The target is an actinomycete protein containing a 4'-phosphopantetheinyl transferase N-terminal domain. The site considered here is a largely helical surface where nonpolar side chains lie among arginines and acidic residues, and the binder is a 64-residue miniprotein. All structures and binding effects described below were computed, and none should be taken as an experimental result.

Target sequence: MRGPGTRHASAGGPVSGAPAEAFPSLPATGLGLGVATVSEAGLAPAGPAEAAAAARMPERRRREFLAGRWAARRALRAVGLECGEIPRAGRLPVFPPGRAASISHSAGTAVAVARAPGRDDVPLGCDIELRPLPRRAARLVLRPDEEPLLGGARPWSVTELFSAKEAAWKALYVPDGRRPGSVWDLLARPYGDDLCVAHRADPARAVRVRVRPAGAGVLSLVLGWAGDRPGRAGQCPAEPPSR

Starting binder sequence: MDKLREVIELLKMIYPNISRERALKEVQEYYRMVRGDDNYQLTDEQKEKANEIFEELGIDEDDE

This is the structural model for those sequences.
Amino acid sequence: MRGPGTRHASAGGPVSGAPAEAFPSLPATGLGLGVATVSEAGLAPAGPAEAAAAARMPERRRREFLAGRWAARRALRAVGLECGEIPRAGRLPVFPPGRAASISHSAGTAVAVARAPGRDDVPLGCDIELRPLPRRAARLVLRPDEEPLLGGARPWSVTELFSAKEAAWKALYVPDGRRPGSVWDLLARPYGDDLCVAHRADPARAVRVRVRPAGAGVLSLVLGWAGDRPGRAGQCPAEPPSR
Amino acid sequence: MDKLREVIELLKMIYPNISRERALKEVQEYYRMVRGDDNYQLTDEQKEKANEIFEELGIDEDDE
């Protein structure tokens, strides 16, 4: 759900092709991407549980909720899975057995990433940020040891780093109570053309995050565990290889 | 409290739908980082001031 800062760009924004096309190799990784907007024709609940949840929401939250569910079903369909309604438990989506997706909203656009059947080893996380962040927001996103990311040969923006950390946060969250906390508890490092992100207390459990332009902002997806083998957890490099 | 207001304004910008509960927690994390004290707790005065700023900025308990 988005607050009063949400723009009306969702109704006419150029998001229909860009997010869906930003990750052309995604099926080979066992992931599917789905996109939906609050302005889509026919936006509706998929069943009575979604209808009941939506009925308790103000109109703007209702459309965001439904767009998120549409994005999730589209992501699942992209990996060959059908999914009916996706109820809530508290604020969390409840997926049928064998289905999982990560959902993100920005400025009237919802995106979701889902994994193929039998790929419980693939971490899920996505984030869309259609409203760029000012540089001064870095104080809420980065610790001093990450400041070099803002410069050098490939300077990362605060928007990119925040988005990457949000995507990683979702992938690194564990239901048994050990949560990453805030994005300050995560450490980002360059990893080829991507970022490698881990919780500072558990650097061996790192994910690779790809960040691509999306409209005026970015879309970030977790592509897998950082490492040299599929499905194996890895560790972020301690320092960029510049020595 | 220039820093407190600035931090809350930035939090609202970063998380447009942030709840008061989450916003207060993020403010506490900021102060822990700045003070170098992982156990720092906001004082009652800081919490009261934060709540005033939340009211001014339209940061509510939860949206329904």

In the starting model, the binder's first helix lay along target residues Leu133 to Leu140. Binder Tyr15, in the following loop, met target Phe162 and Glu166, while the second helix reached target Leu140 and Trp184. Each mutant below was made from the best binder so far, called the parent, and compared with it.

## Mutant 1: E6P/V7I/P16A

The predicted effect of E6P/V7I/P16A was negative, and no reliable bound structure emerged. In the parent's first helix, Glu6 formed a salt bridge with target Arg139 and Val7 grazed target Leu140, while the loop residue Pro16 brushed target Arg131. Proline at position 6 removes a charge and can disrupt a helix, making it a plausible cause, although the swaps were not tested separately.

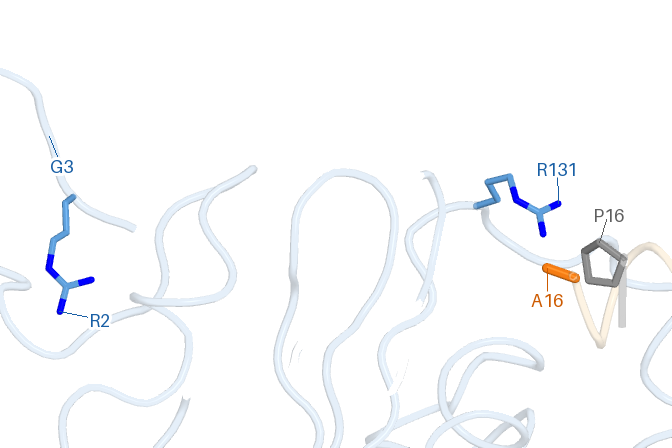
The P16A swap near target Arg2, Gly3 and Arg131, with the old side chain in gray, the new one in orange and target residues in blue. Here and below, any dashes link polar atoms that lie close in one sampled model; only those that persist from model to model count as bonds in the text.

## Mutant 2: E64D

E64D had an essentially neutral predicted effect. The binder's terminal Glu64 had made a backbone hydrogen bond to target Arg61, whereas the shorter aspartate only skimmed target Arg91. That bond apparently mattered little, and the parent was retained.

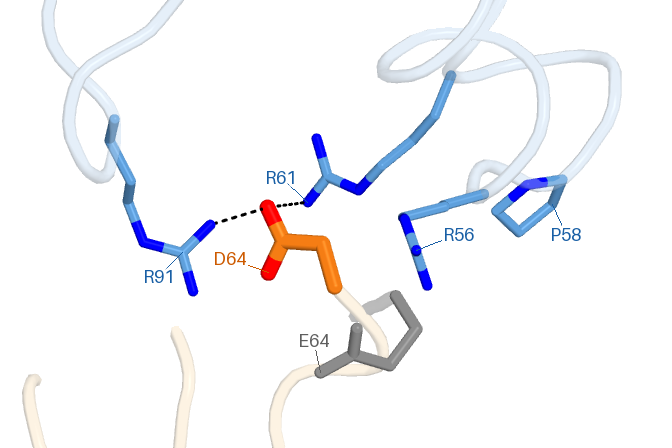
The E64D swap with target Arg56, Pro58, Arg61 and Arg91.

## Mutant 3: Y15Q

For Y15Q, the predicted effect was negative, with the binder's placement left uncertain. Binder Tyr15 had rested against target Phe162 and hydrogen-bonded to target Glu166. Glutamine can also donate a hydrogen bond, but it lacks the ring, which suggests that polarity alone was insufficient here.

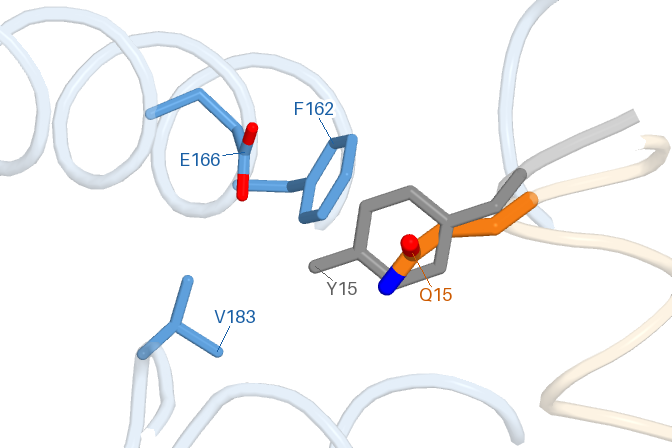
The Y15Q swap beside target Phe162, Glu166 and Val183.

## Mutant 4: R20Q/E26Y/Y30F

R20Q/E26Y/Y30F, all in the second helix, had a positive predicted effect and became the new parent. Binder Glu26 had hardly reached target Ser182, but Tyr26 packed against both Ser182 and Trp184. Phe30 kept the contacts that Tyr30 had made with target Leu140 and Trp184, and position 20 had no consistent partner before or after.

The added aromatic surface is a reasonable explanation, though no single swap can be credited. The gain came even as binder Glu6 and Leu10 lost contact with target Arg139.

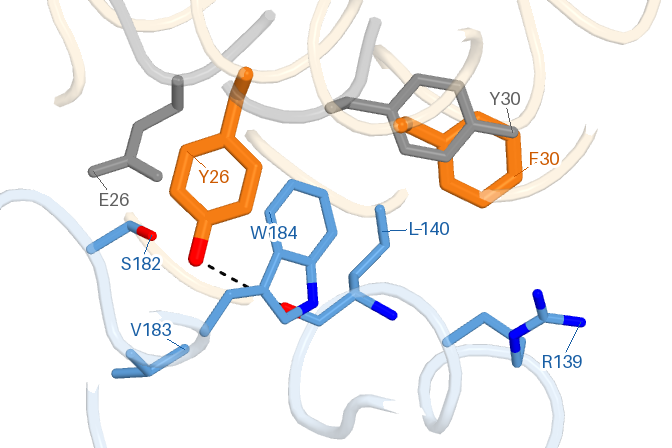
The Y30F and E26Y swaps with target Arg139, Leu140, Ser182, Val183 and Trp184.

## Mutant 5: L10G/M33L/E64D

L10G/M33L/E64D produced a large negative predicted effect. Binder Leu10 had packed against target Arg136, Ala137 and Leu140, whereas glycine barely reached Leu140. Leu33 preserved the methionine's contact with target Trp184, and position 64 remained at the margin. Glycine removes a side chain and favors helices poorly, so L10G was the likeliest of the three causes.

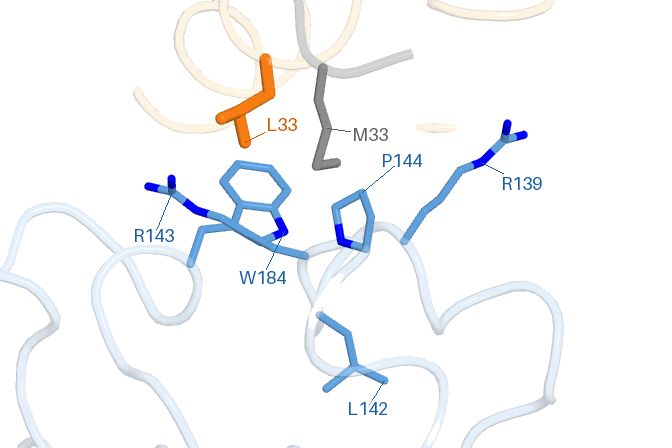
The M33L swap near target Arg139, Leu142, Arg143 and Trp184.

## Mutant 6: I14M

With I14M, the predicted effect was strongly positive, and this mutant replaced the parent. At the end of the first helix, Met14 touched the same target residues as isoleucine had: Leu133, Leu140 and Phe162. Elsewhere in the binder, Tyr15 gained packing against target Glu166 and Tyr26 against Leu140, while Leu11 drew away from Leu140.

The unchanged partners at position 14 do not explain so large a gain. Methionine is longer, unbranched and flexible, and may have fitted this nonpolar patch in a way that let its neighbors settle closer.

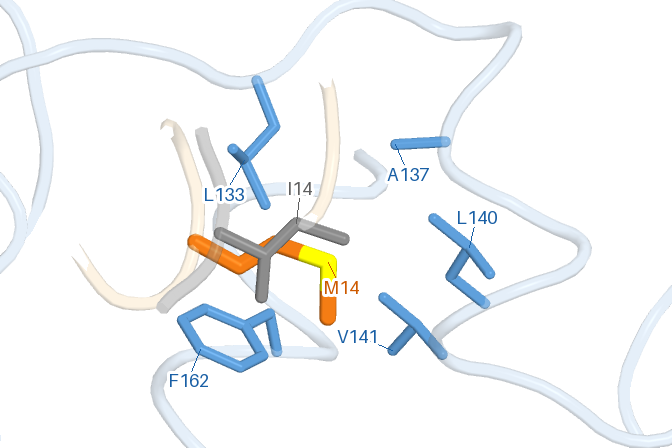
The I14M swap among target Leu133, Ala137, Leu140, Val141 and Phe162.

## Mutant 7: E6D/M14Y/E64T

The predicted effect of E6D/M14Y/E64T was strongly negative, and the complex could not be modelled with confidence. In the parent, Glu6 now paired with target Arg136, Met14 filled the nonpolar patch, and Glu64 contacted target Arg61 and Arg91. A rigid tyrosine ring may have been too bulky for position 14, although the other swaps could have contributed.

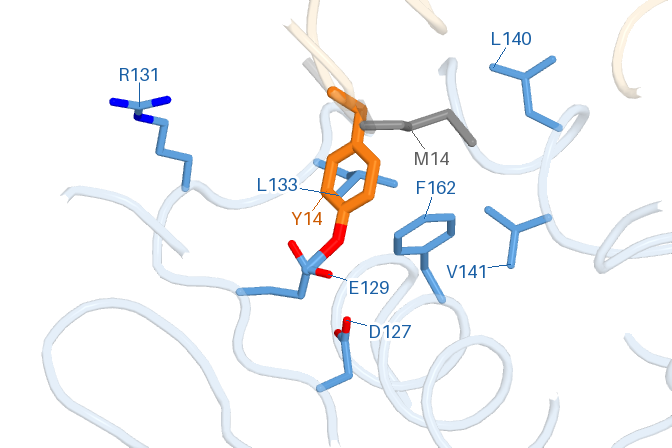
The M14Y swap with surrounding target residues, including Leu133, Leu140, Val141 and Phe162.

## Mutant 8: E64D

On the current parent, E64D again had a neutral predicted effect. Binder Glu64 had packed against target Arg61 and made a backbone hydrogen bond to target Arg91, while Asp64 formed a salt bridge with Arg61. An ion pair at a chain end may be too exposed and mobile to add much. The swap was not kept.

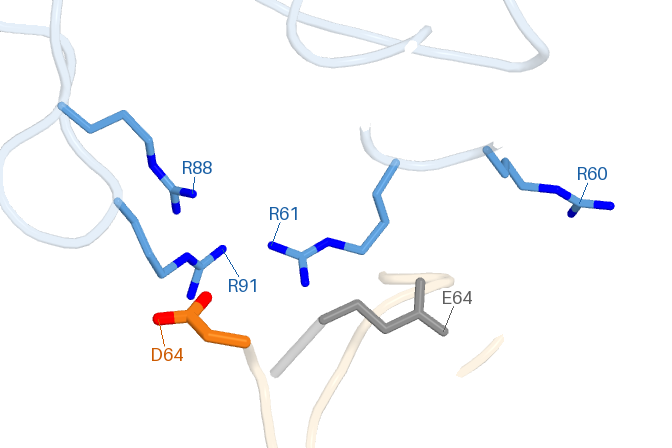
The E64D swap near target Arg60, Arg61, Arg88 and Arg91.

## Mutant 9: E29Q

E29Q left predicted binding about the same. In the second helix, glutamine preserved the glutamate's packing against target Trp184 and added a hydrogen bond to target Ser182. A surface hydrogen bond competes with water, which could explain the lack of benefit. Glu29 stayed in the parent.

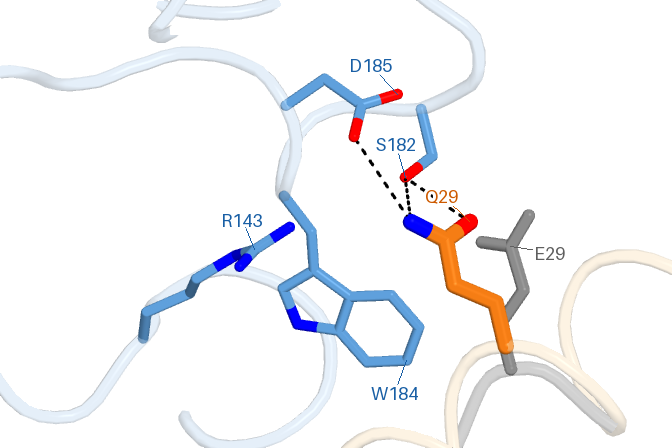
The E29Q swap beside target Arg143, Ser182, Trp184 and Asp185.

## Mutant 10: E64M

The predicted effect of E64M was negligible, so the parent stood. Binder Met64 made a backbone hydrogen bond to target Arg61 in place of the glutamate's contacts with Arg61 and Arg91. Even among these arginines, a negative side chain appeared dispensable.

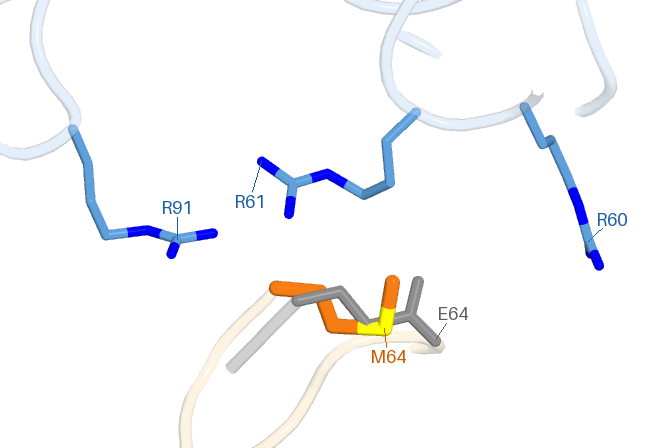
The E64M swap with target Arg60, Arg61 and Arg91.

## Mutant 11: Y15K

Y15K had a negative predicted effect. Lysine formed a salt bridge with target Glu166 but lost the tyrosine's packing against Phe162 and Glu166. Binder Tyr26 also lost its packing on target Leu140 and its hydrogen bond to that residue's backbone. Together with Y15Q, this suggested that a polar partner for Glu166 could not make up for the missing ring.

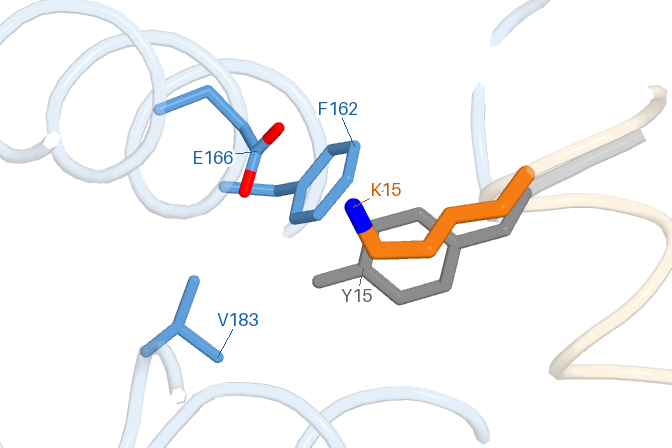
The Y15K swap beside target Phe162, Glu166 and Val183.

## Mutant 12: L11Y/M14L/E29V

For L11Y/M14L/E29V, the predicted effect was negative. Binder Tyr11 packed against target Leu140, which Leu11 had only grazed, and Leu14 kept the methionine's partners. Val29, however, gave up the glutamate's contact with target Trp184. Binder Tyr26 also came away from Leu140, and Leu10 from target Pro134. Added bulk at 11 or branching at 14 may have shifted the helices, but their effects could not be separated from the loss at 29.

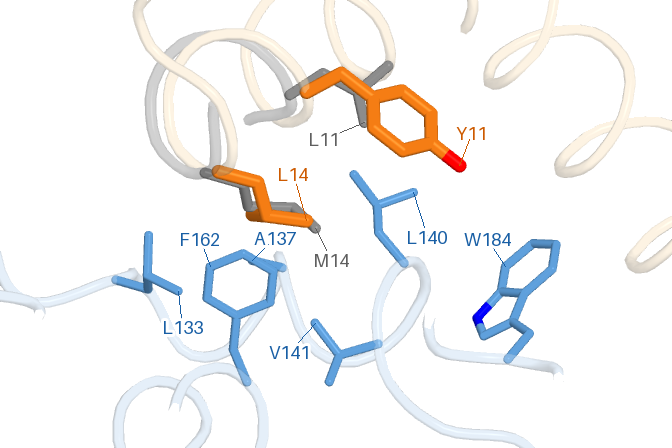
The M14L and L11Y swaps with target Leu133, Leu140, Phe162 and Trp184.

## Mutant 13: K25E

K25E was neutral in its predicted effect and was not carried forward. Neither lysine nor glutamate at this second-helix position made a lasting contact with the target, which probably explains why charge reversal was tolerated. A new hydrogen bond from binder Arg22 to the backbone of target Gly181 brought no evident gain.

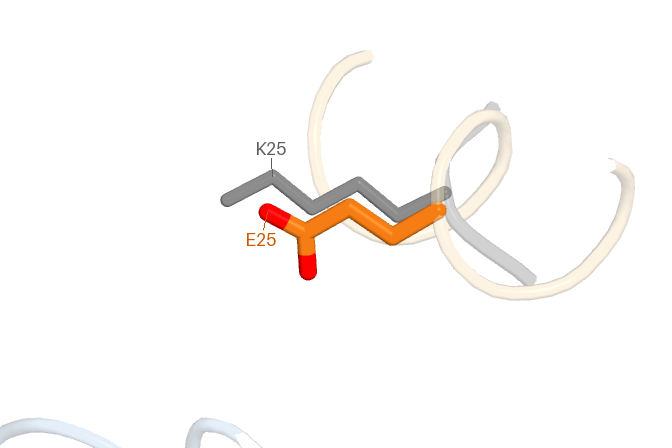
The K25E swap, with no target residue close enough to be drawn.

## Mutant 14: M14P

M14P had a large negative predicted effect and yielded no dependable binding pose. Proline lacks both the reach of methionine and the backbone NH used in helical hydrogen bonding. It probably vacated the patch formed by target Leu133, Leu140 and Phe162, and may have distorted the helix end.

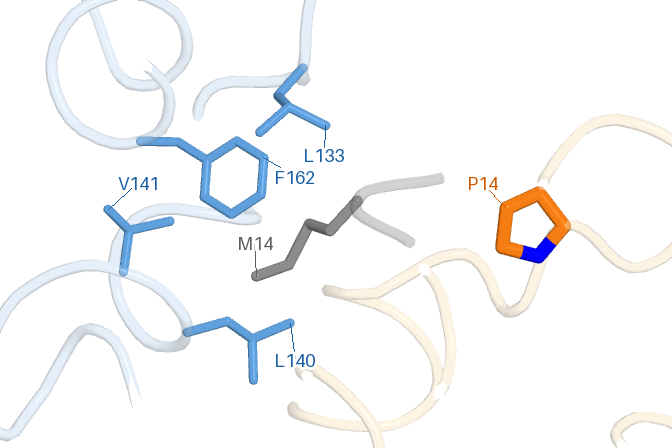
The M14P swap, laid onto the parent's pose, with target Leu133, Leu140, Val141 and Phe162.

## Mutant 15: E64Q

E64Q made no appreciable difference to predicted binding, and the parent was kept. Binder Gln64 only brushed target Arg61 and Arg91, which the glutamate had engaged more closely. As with aspartate and methionine, the identity of the terminal side chain seemed unimportant.

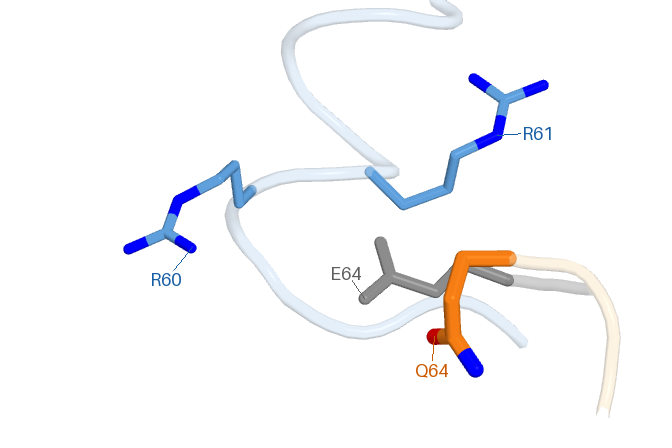
The E64Q swap near target Arg60 and Arg61.

## Mutant 16: L10Y/F30V/D63H

The predicted effect of L10Y/F30V/D63H was sharply negative. Binder Tyr10 retained the leucine's contacts with target Pro134, Arg136, Ala137 and Leu140. Val30 still met target Trp184 but no longer reached Leu140 as phenylalanine had, and position 63 merely traded a glancing contact with target Arg91 for one with Arg61. Lost packing at 30 or crowding at 10 could each have been responsible.

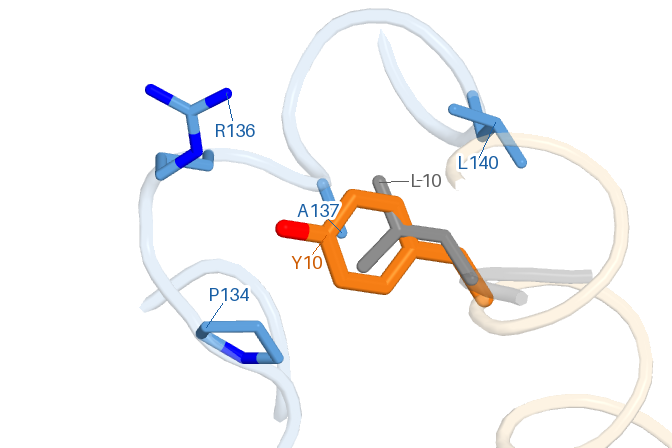
The L10Y swap against target Pro134, Arg136, Ala137 and Leu140.

## Mutant 17: M14I/E29D/V34E

M14I/E29D/V34E gave a strongly negative predicted effect. Isoleucine kept the same partners at position 14, but binder Leu10 lost target Pro134. Asp29 still packed against target Trp184 while bringing its charge close to target Asp185, and Glu34, like valine, hardly touched target Arg139. Undoing the favorable I14M swap probably accounted for much of the loss, perhaps compounded by repulsion at 29.

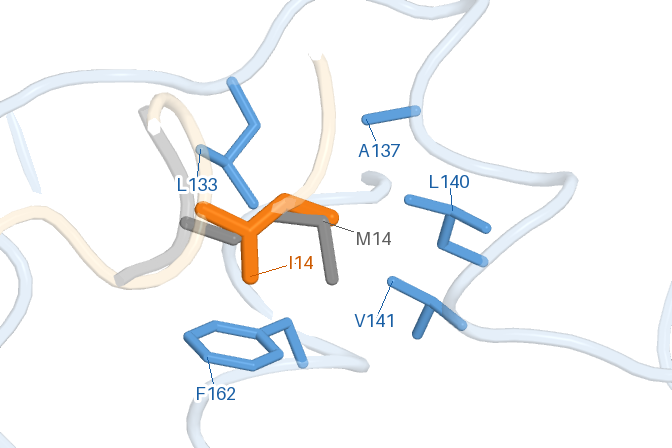
The M14I swap among target Leu133, Ala137, Leu140, Val141 and Phe162.

## The resulting binder

Mutant 6 was the best design overall, carrying I14M/R20Q/E26Y/Y30F relative to the start. Its predicted binding was far better than that of the starting binder, and its interface was modelled with confidence.

Final binder sequence: MDKLREVIELLKMMYPNISQERALKYVQEFYRMVRGDDNYQLTDEQKEKANEIFEELGIDEDDE

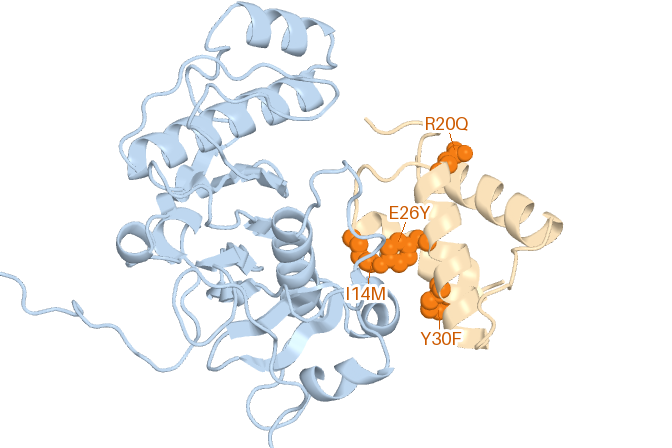
The whole final complex, with the target in pale blue, the binder in pale orange and the side chains that differ from the start as orange spheres.

## What the predictions favored

The predictions favored close nonpolar packing around target Leu140, Phe162 and Trp184. The clearest preferences were methionine at binder position 14, against Leu133, Leu140 and Phe162, and tyrosine at 15, offering a ring to Phe162 and a hydrogen bond to Glu166. Leucine at 10 and aromatic residues at 26 and 30 also covered Leu140, with the latter pair joining Glu29 and Met33 against Trp184. Evidence for these choices at 10, 26 and 30 came only from combined swaps.

The models argued against proline or glycine in the first helix's binding face, isoleucine at 14, and trading the ring at 15 for a flexible polar side chain. Leucine or tyrosine at 14, and valine at 30, appeared only in poorer combinations. Positions 25 and 64 tolerated changes of charge, and extra polar contacts at the rim brought no predicted benefit.